Biochemist: The target is the Pru domain of Rpn1302, a Schizosaccharomyces pombe homolog of the proteasomal ubiquitin receptor ADRM1: RGKYGLVSVKAGKLQRKPGTNILQADHRKGVIYMQMASDELLHFYWKERARVSREVEDDYIIFPEEAEFIKIDECTTGRVYALKFKSSSQIHFYWMQEYSDEKDKETASLINQLIADP

The binder is a nanobody, numbered sequentially rather than by an antibody scheme, and it starts as: AVQLQASGGGFVQPGGSLRLSCAASGFTEDPYLEGWFRQAPGKEREFVSYIFLESGRTYYADSVKGRFTISRDNSKNTVYLQMNSLRAEDTATYYCAKAYYPSGSGSSRQKLYWGQGTQVTVSS

In silico complex, binder last:
Amino acid sequence: RGKYGLVSVKAGKLQRKPGTNILQADHRKGVIYMQMASDELLHFYWKERARVSREVEDDYIIFPEEAEFIKIDECTTGRVYALKFKSSSQIHFYWMQEYSDEKDKETASLINQLIADP
Amino acid sequence: AVQLQASGGGFVQPGGSLRLSCAASGFTEDPYLEGWFRQAPGKEREFVSYIFLESGRTYYADSVKGRFTISRDNSKNTVYLQMNSLRAEDTATYYCAKAYYPSGSGSSRQKLYWGQGTQVTVSS
Repeated sequence: RGKYGLVSVKAGKLQRKPGTNILQADHRKGVIYMQMASDELLHFYWKERARVSREVEDDYIIFPEEAEFIKIDECTTGRVYALKFKSSSQIHFYWMQEYSDEKDKETASLINQLIADP
Repeated sequence: AVQLQASGGGFVQPGGSLRLSCAASGFTEDPYLEGWFRQAPGKEREFVSYIFLESGRTYYADSVKGRFTISRDNSKNTVYLQMNSLRAEDTATYYCAKAYYPSGSGSSRQKLYWGQGTQVTVSS
């Protein structure tokens, strides 16, 4: 597998405004990818696509069934998904940036398959 | 200064048992995940086991499943690794590790902290 390993998808980040249900987009062009790292754990990465360095901005360790990647249906304008952790109140929001949304569901399903059984 | 110290190692014959413990100091918040790694001479560091503090779920490397048990005593803020049916290939320095939640905005990385290890030697 390549450096972007098991799954890769163009996506940006969003942040929830404190005390509200409003999500504000980070307008940067980014990528989510997942990989079994040298620690033999599954990692969920985010980095800006324009950045030449391989250094990631976000790096989350995912144990089997301790997270889920779910579509946020109340965001009707978009292709918003969340990485939601079951072992904490951690939740991270992403909006899909591939040219077409045709593969968004398939990609989310693969992410969840990897979380369940890497 | 944050410190992690694994203890409880020693010399044991194959089939024997040891119980490792991990002491931590200098941390101001609870980790979300605690665990164990090991490293034998000339080999890469190898994951052994993790426990999630909130859920209590555990995860084990295939090489130790059924023989090792990770547990935590919340009253003592101490994590343990009970190692049974030890084999020569379990000989290694064992390190405890803790992971903490990343900060809430901007760049986020989980931080995995480790300390000095404890030697486990399994030999006939």

Which site are we discussing?

Structural biologist: It centers on the target strand from Glu57 to Ile61. Acidic Glu55, Glu57, Asp58 and Asp59 lead into the more hydrophobic Tyr60, Ile61, Phe63 and Pro64, with Ser87, Gln90 and His92 nearby. All the structures and effects on binding here are computed, not measured.

Biochemist: What happens with arginine in place of Ser107 and tyrosine in place of Arg109, both in the binder's CDR3?

Structural biologist: The pair is predicted to be damaging, so it is dropped. Neither this variant nor the starting design has a reliable placement on the target, so contacts cannot explain why.

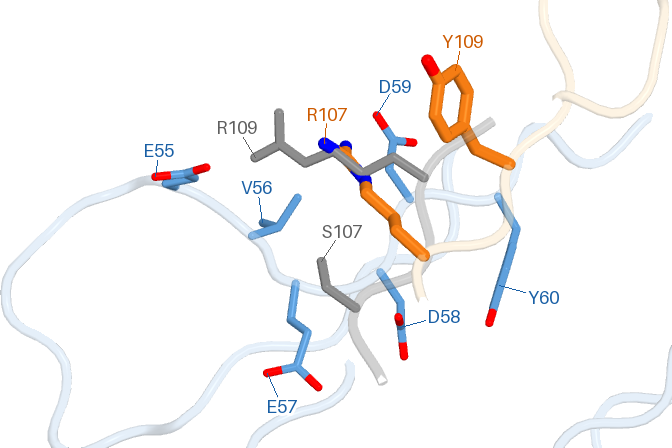
Arginine in place of Ser107 and tyrosine in place of Arg109, with target Glu55 through Tyr60; old side chains are gray, new ones orange and target residues blue. In every panel, a dashed line is a polar contact in that particular model; the text goes by what most predictions agree on, which may be fewer bonds.

Biochemist: And glutamine in place of Ser55 in CDR2, with threonine in place of Arg109?

Structural biologist: Predicted binding is essentially unchanged despite the lost positive charge. The binder's position remains uncertain, and the starting design stays.

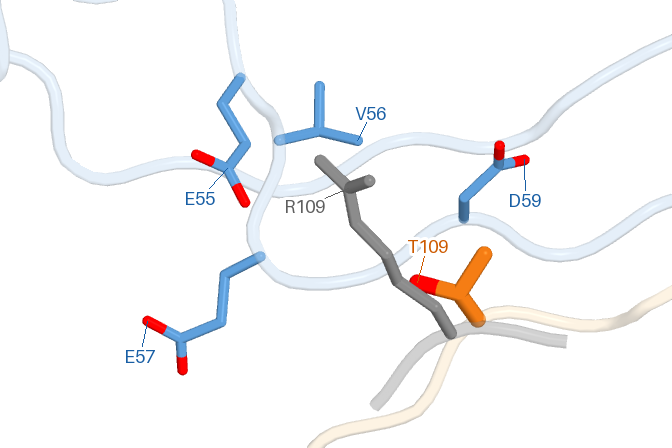
Threonine in place of Arg109, with target Glu55, Glu57 and Asp59.

Biochemist: What about valine in place of Gln110, in CDR3?

Structural biologist: It is predicted to be tolerated, but is not kept. A polar amide becomes a small hydrophobic group, with no dependable interface in either case.

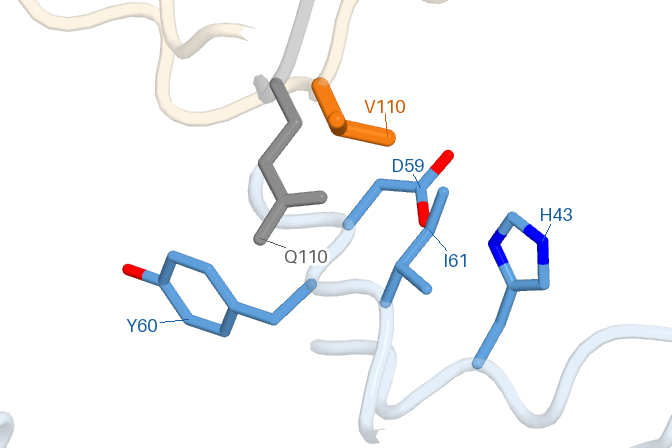
Valine in place of Gln110, with target Asp59, Tyr60 and Ile61.

Biochemist: Histidine in place of Tyr101 and lysine in place of Arg109, in the same loop?

Structural biologist: The calculation has no real preference. These mutations preserve a ring and a positive charge, the placement stays unresolved, and neither is retained.

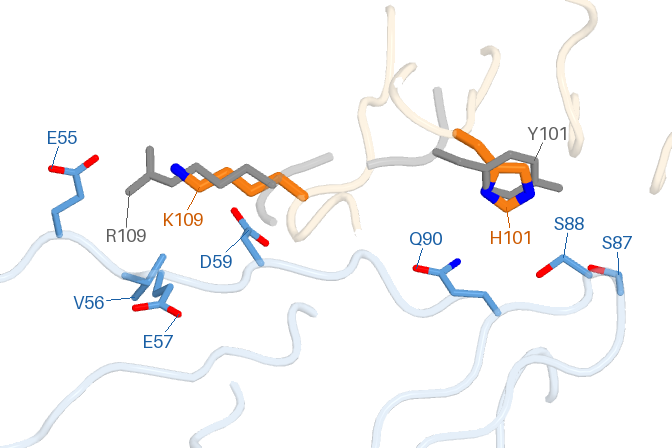
Histidine in place of Tyr101 and lysine in place of Arg109, with target Glu55, Asp59 and Gln90.

Biochemist: How about tyrosine in place of Gly106 and lysine in place of Ser107?

Structural biologist: That variant is about level with the start by the score and is set aside. The added bulk and charge in CDR3 yield no convincing pose.

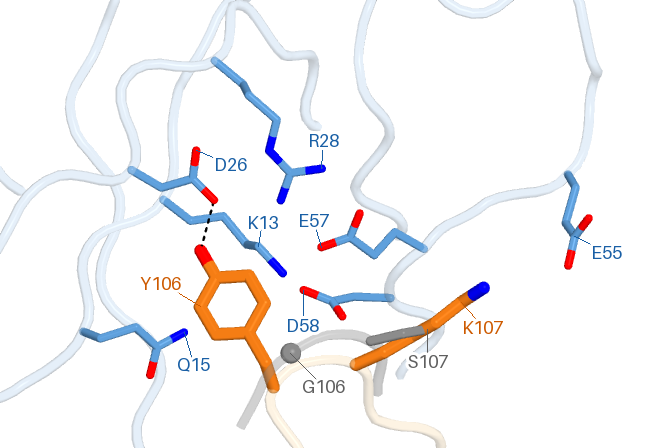
Tyrosine in place of Gly106 and lysine in place of Ser107, with target Glu55, Glu57 and Asp58.

Biochemist: Isoleucine in place of Tyr50 in CDR2, with histidine in place of Ser108 in CDR3?

Structural biologist: Predicted binding is again about the same, with no trustworthy contacts to interpret. The start remains the best design so far.

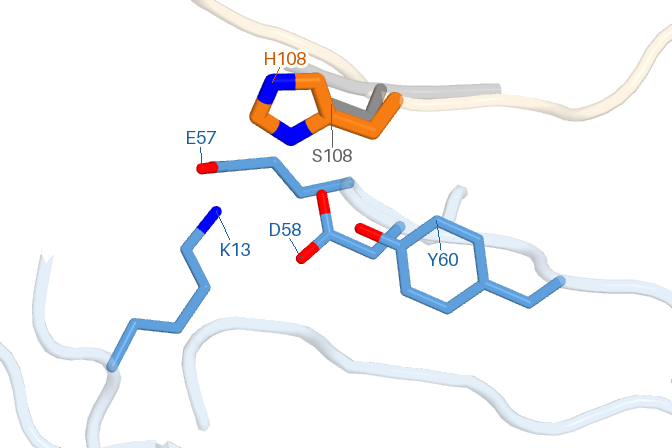
Histidine in place of Ser108, with target Lys13, Asp58 and Tyr60.

Biochemist: What does asparagine in place of Ser107 do?

Structural biologist: It is computed to be neutral and is not adopted. Exchanging one small polar side chain for another leaves the pose undetermined.

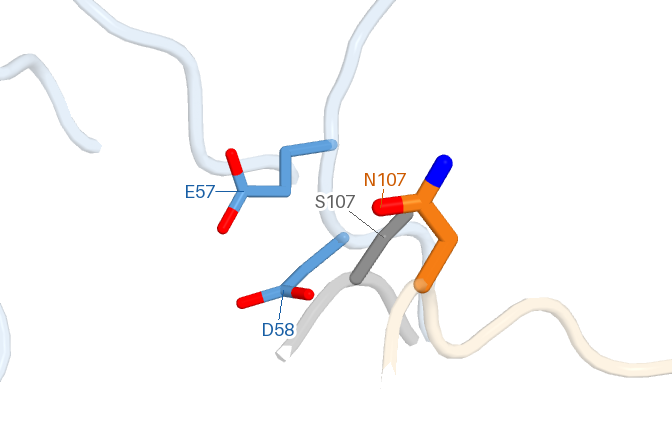
Asparagine in place of Ser107, with target Glu57 and Asp58.

Biochemist: And isoleucine in place of Phe52 in CDR2, with arginine in place of Ser108?

Structural biologist: Predicted binding is improved, making this the best design so far. The binder now has a credible pose, with its Ile52 against target Ser87. Its Arg108 packs against target Asp58 in a salt bridge, hydrogen bonds to Tyr60 and His92, and pairs backbone to backbone with Asp59.

A long, positive side chain plausibly suits this acidic strand, even with the target's Lys13 close by. The mutations arrive together, though, so neither gets sole credit.

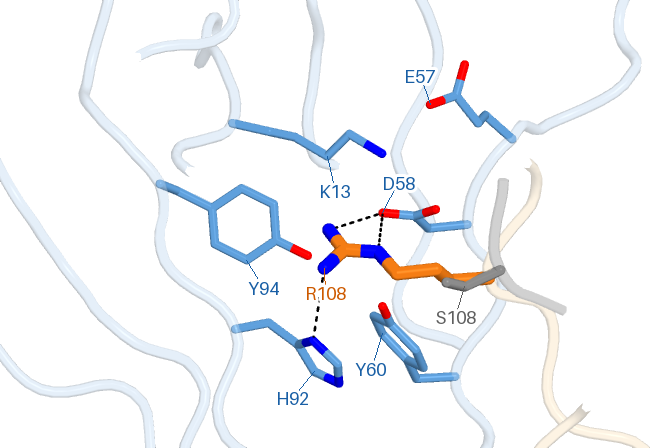
Arginine in place of Ser108, with target Lys13, Asp58, Tyr60 and His92.

Biochemist: On that background, what about isoleucine in place of Leu33, in CDR1?

Structural biologist: It is slightly favored by the calculation and carried forward. Leucine touches target Phe63 and Glu66; isoleucine keeps both and adds Ser87, so branching nearer the backbone may fit a little better. Elsewhere, binder Arg109 gains packing against target Glu55, while binder Phe47 loses contact with target Phe63.

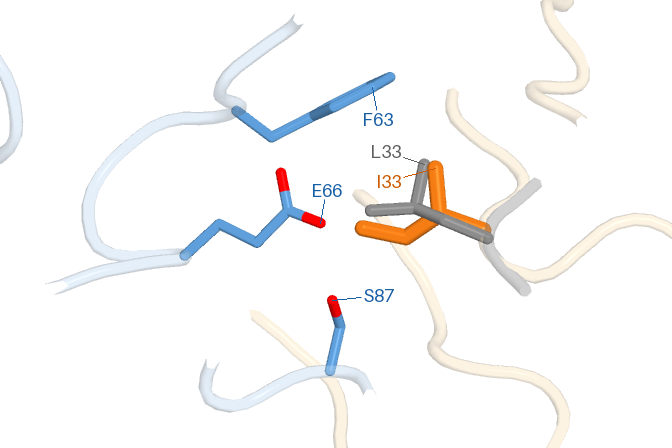
Isoleucine in place of Leu33, with target Phe63, Glu66 and Ser87.

Biochemist: Lysine in place of Tyr32 in CDR1, together with tyrosine in place of Gln110?

Structural biologist: This variant is inferior by the score and is discarded. Binder Tyr32 only grazes target Ile61, Glu66 and Ser87. Gln110 does more: it pairs with the backbone of target Asp59, rests against Tyr60 and Ile61, and hydrogen bonds to the Ile61 backbone. After the mutations, the pose is uncertain. A bulky ring may fit poorly against the strand, but the lysine could also be responsible.

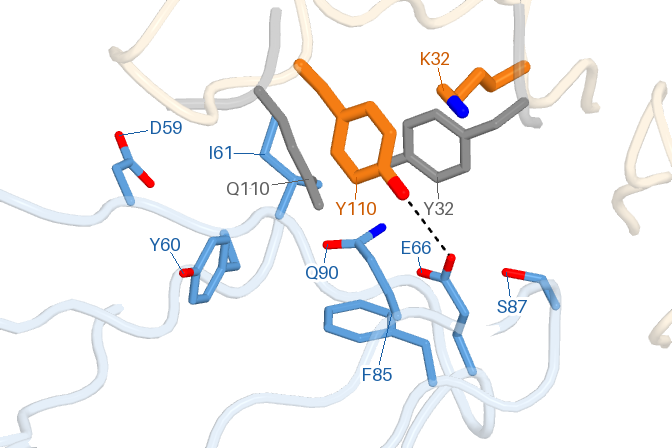
Lysine in place of Tyr32 and tyrosine in place of Gln110, with target Asp59, Ile61, Glu66 and Ser87.

Biochemist: What about threonine in place of Tyr101 and isoleucine in place of Gln110?

Structural biologist: Predicted binding is reduced, so neither stays. Tyr101 packs against and hydrogen bonds to target Gln90, which threonine scarcely reaches. Ile110 still touches target Ile61 but lacks glutamine's hydrogen bonds to the strand.

The binder also shifts: its Arg108 loses the backbone bond to target Asp59, and its Arg109 the salt bridge to Glu55. New hydrogen bonds from binder Tyr32 and Tyr50 to target Glu66 apparently do not compensate.

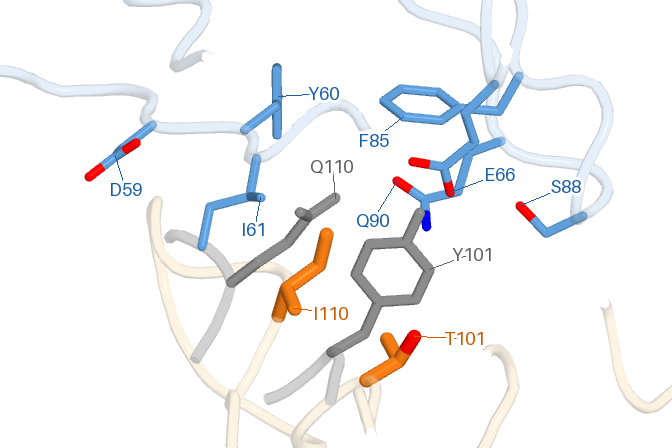
Threonine in place of Tyr101 and isoleucine in place of Gln110, with target Asp59, Ile61 and Gln90.

Biochemist: Tyrosine in place of both Ile33 and Arg109?

Structural biologist: That is predicted to be severely damaging and is rejected. Beforehand, Ile33 lies against target Phe63, Glu66 and Ser87, while Arg109 touches target Asp59 and forms a salt bridge with Glu55. With the tyrosines, no clear placement remains. Crowding at 33, lost charge attraction at 109, or both could account for it.

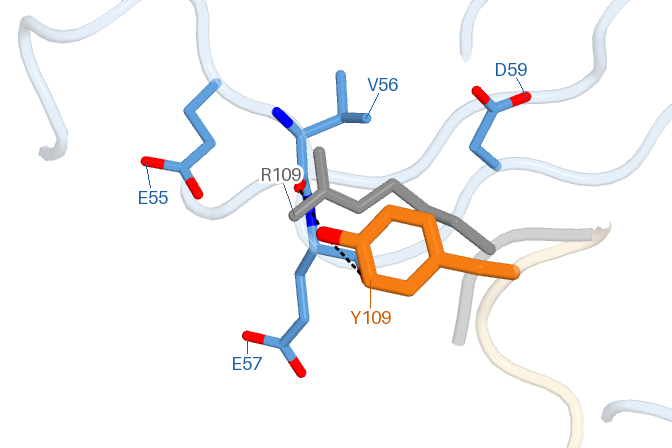
Tyrosine in place of Arg109, with target Glu55, Glu57 and Asp59.

Biochemist: And proline in place of the binder's Tyr59 in CDR2, with leucine in place of Tyr101?

Structural biologist: The pair is computed to be unfavorable and is left behind. The original tyrosines contact target Glu65 and Gln90, respectively, whereas the variant cannot be placed reliably. Leucine cannot supply Tyr101's side-chain hydrogen bond, and proline may distort the backbone, but their effects are inseparable here.

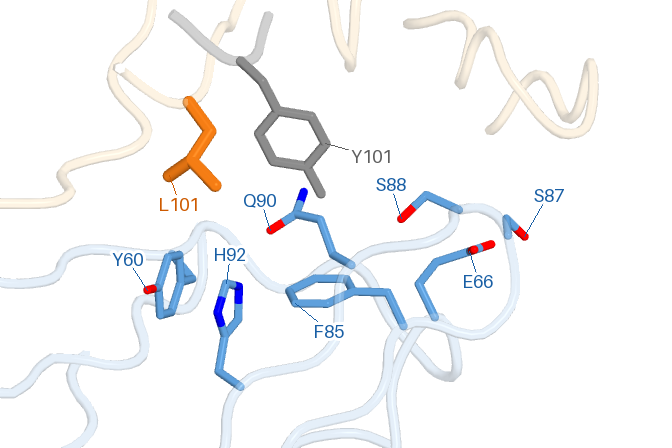
Leucine in place of Tyr101, with target Tyr60, Gln90 and His92.

Biochemist: What about arginine in place of Ser107 and threonine in place of Gln110?

Structural biologist: Predicted binding is greatly improved, and this becomes the best design so far. Ser107 has no consistent partner, whereas arginine lies against target Glu55 and Glu57 and forms a salt bridge with Glu55, despite the nearby target Arg51. Thr110 preserves glutamine's contacts with a shorter side chain, including the hydrogen bond to the target's Ile61 backbone.

Binder Ala99 and Leu112 gain packing against target Phe63 and Ile61, respectively, while binder Arg109 gives up Glu55. Charge matching and a closer fit may both contribute. Arg107 is no guarantee by itself, since it is also in the disfavored variant with Tyr109 made from the starting design.

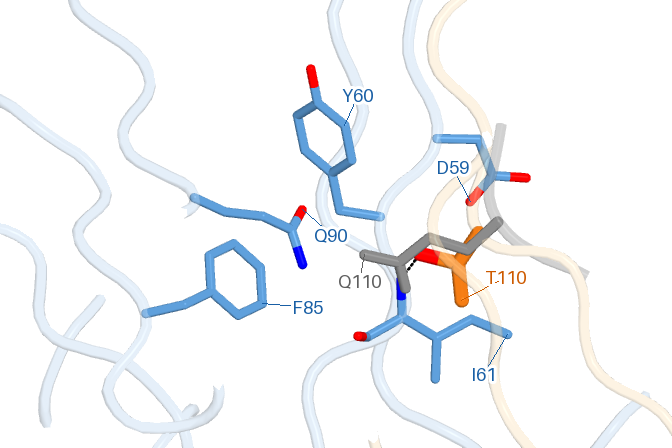
Threonine in place of Gln110, with target Asp59, Tyr60 and Ile61.

Biochemist: How does valine in place of Ile33 fare?

Structural biologist: It is disfavored by the calculation, so isoleucine stays. Valine keeps target Phe63 but loses Glu66 and Ser87. The pose moves, and although binder Tyr32 and Glu44 gain contacts, framework Phe37, Arg45 and Phe47 lose interactions with target Phe63, Glu40 and Pro64, respectively. One carbon smaller, valine may be too short to support the previous arrangement.

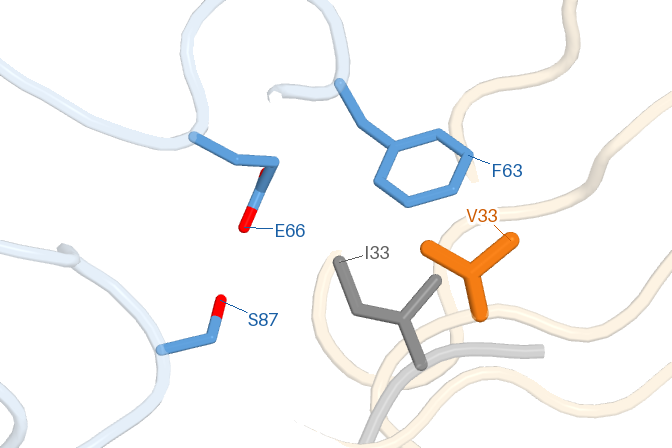
Valine in place of Ile33, with target Phe63, Glu66 and Ser87.

Biochemist: And valine in place of Thr110?

Structural biologist: Predicted binding is sharply reduced, so threonine is retained. Valine has nearly the same shape, with a methyl replacing the hydroxyl. It keeps the backbone pairing with target Asp59 and the packing against Tyr60 and Ile61, but loses the hydrogen bond to the Ile61 backbone. Other contacts rearrange: binder Ala99 leaves target Phe63, for example, while binder Tyr101 and Arg108 gain hydrogen bonds to Gln90.

The hydroxyl's bond therefore seems important. Valine's neutral result in the starting design may simply reflect the absence of a settled interface to disrupt.

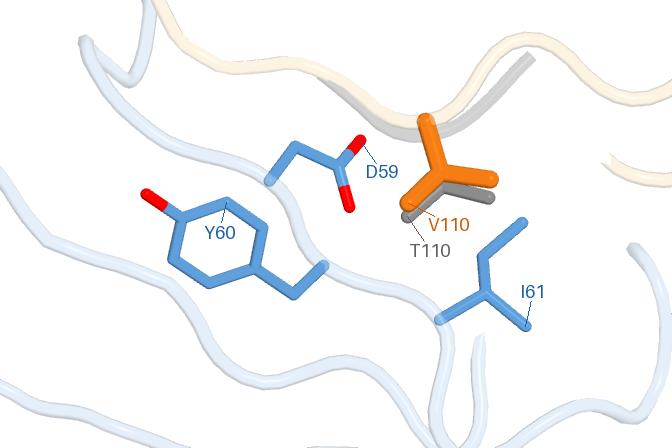
Valine in place of Thr110, with target Asp59, Tyr60 and Ile61.

Biochemist: Which design is best overall?

Structural biologist: The one carrying Ile33, Ile52, Arg107, Arg108 and Thr110: AVQLQASGGGFVQPGGSLRLSCAASGFTEDPYIEGWFRQAPGKEREFVSYIILESGRTYYADSVKGRFTISRDNSKNTVYLQMNSLRAEDTATYYCAKAYYPSGSGRRRTKLYWGQGTQVTVSS

It is far superior to the start by the score, although confidence in its predicted interface is only moderate.

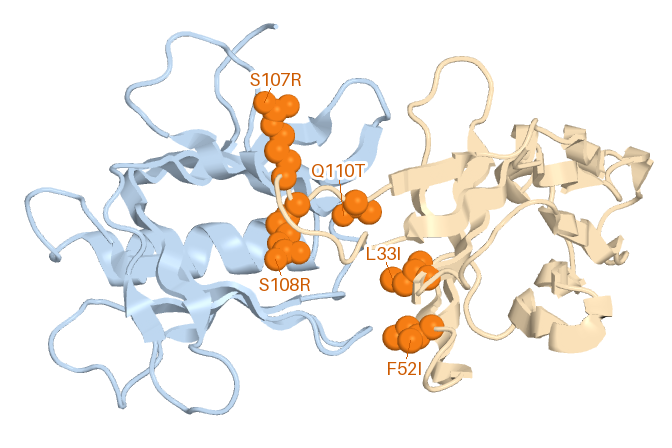
The whole final complex, with the target pale blue, the binder pale orange and side chains that differ from the start as orange spheres.

Biochemist: So what does this target want from a binder?

Structural biologist: The predictions favor a CDR3 that pairs with the target strand through the backbones of binder residues 108 and 110, and that meets the acidic stretch with positive charge. In the final model, binder Arg107 and Arg109 form salt bridges with target Glu55 and Asp59, respectively, while Arg108 rests against Asp58 and Tyr60. At 110, they favor a compact side chain that can hydrogen bond to the target's Ile61 backbone, as threonine does.

Hydrophobic packing completes the modelled interface. Binder Ile33, Phe37, Tyr50 and Ala99 surround target Phe63, binder Leu112 covers target Leu41 and Ile61, and binder Ile52 meets target Ser87. The binder's aromatic Tyr101 lies against target Tyr60, Gln90 and His92.

The clearest things to avoid are removing the hydrogen-bonding group at 110 and shrinking Ile33 to valine. The predictions also caution against tyrosine at 33, 109 or 110 and against losing the ring at 101, though that evidence comes only from paired mutations.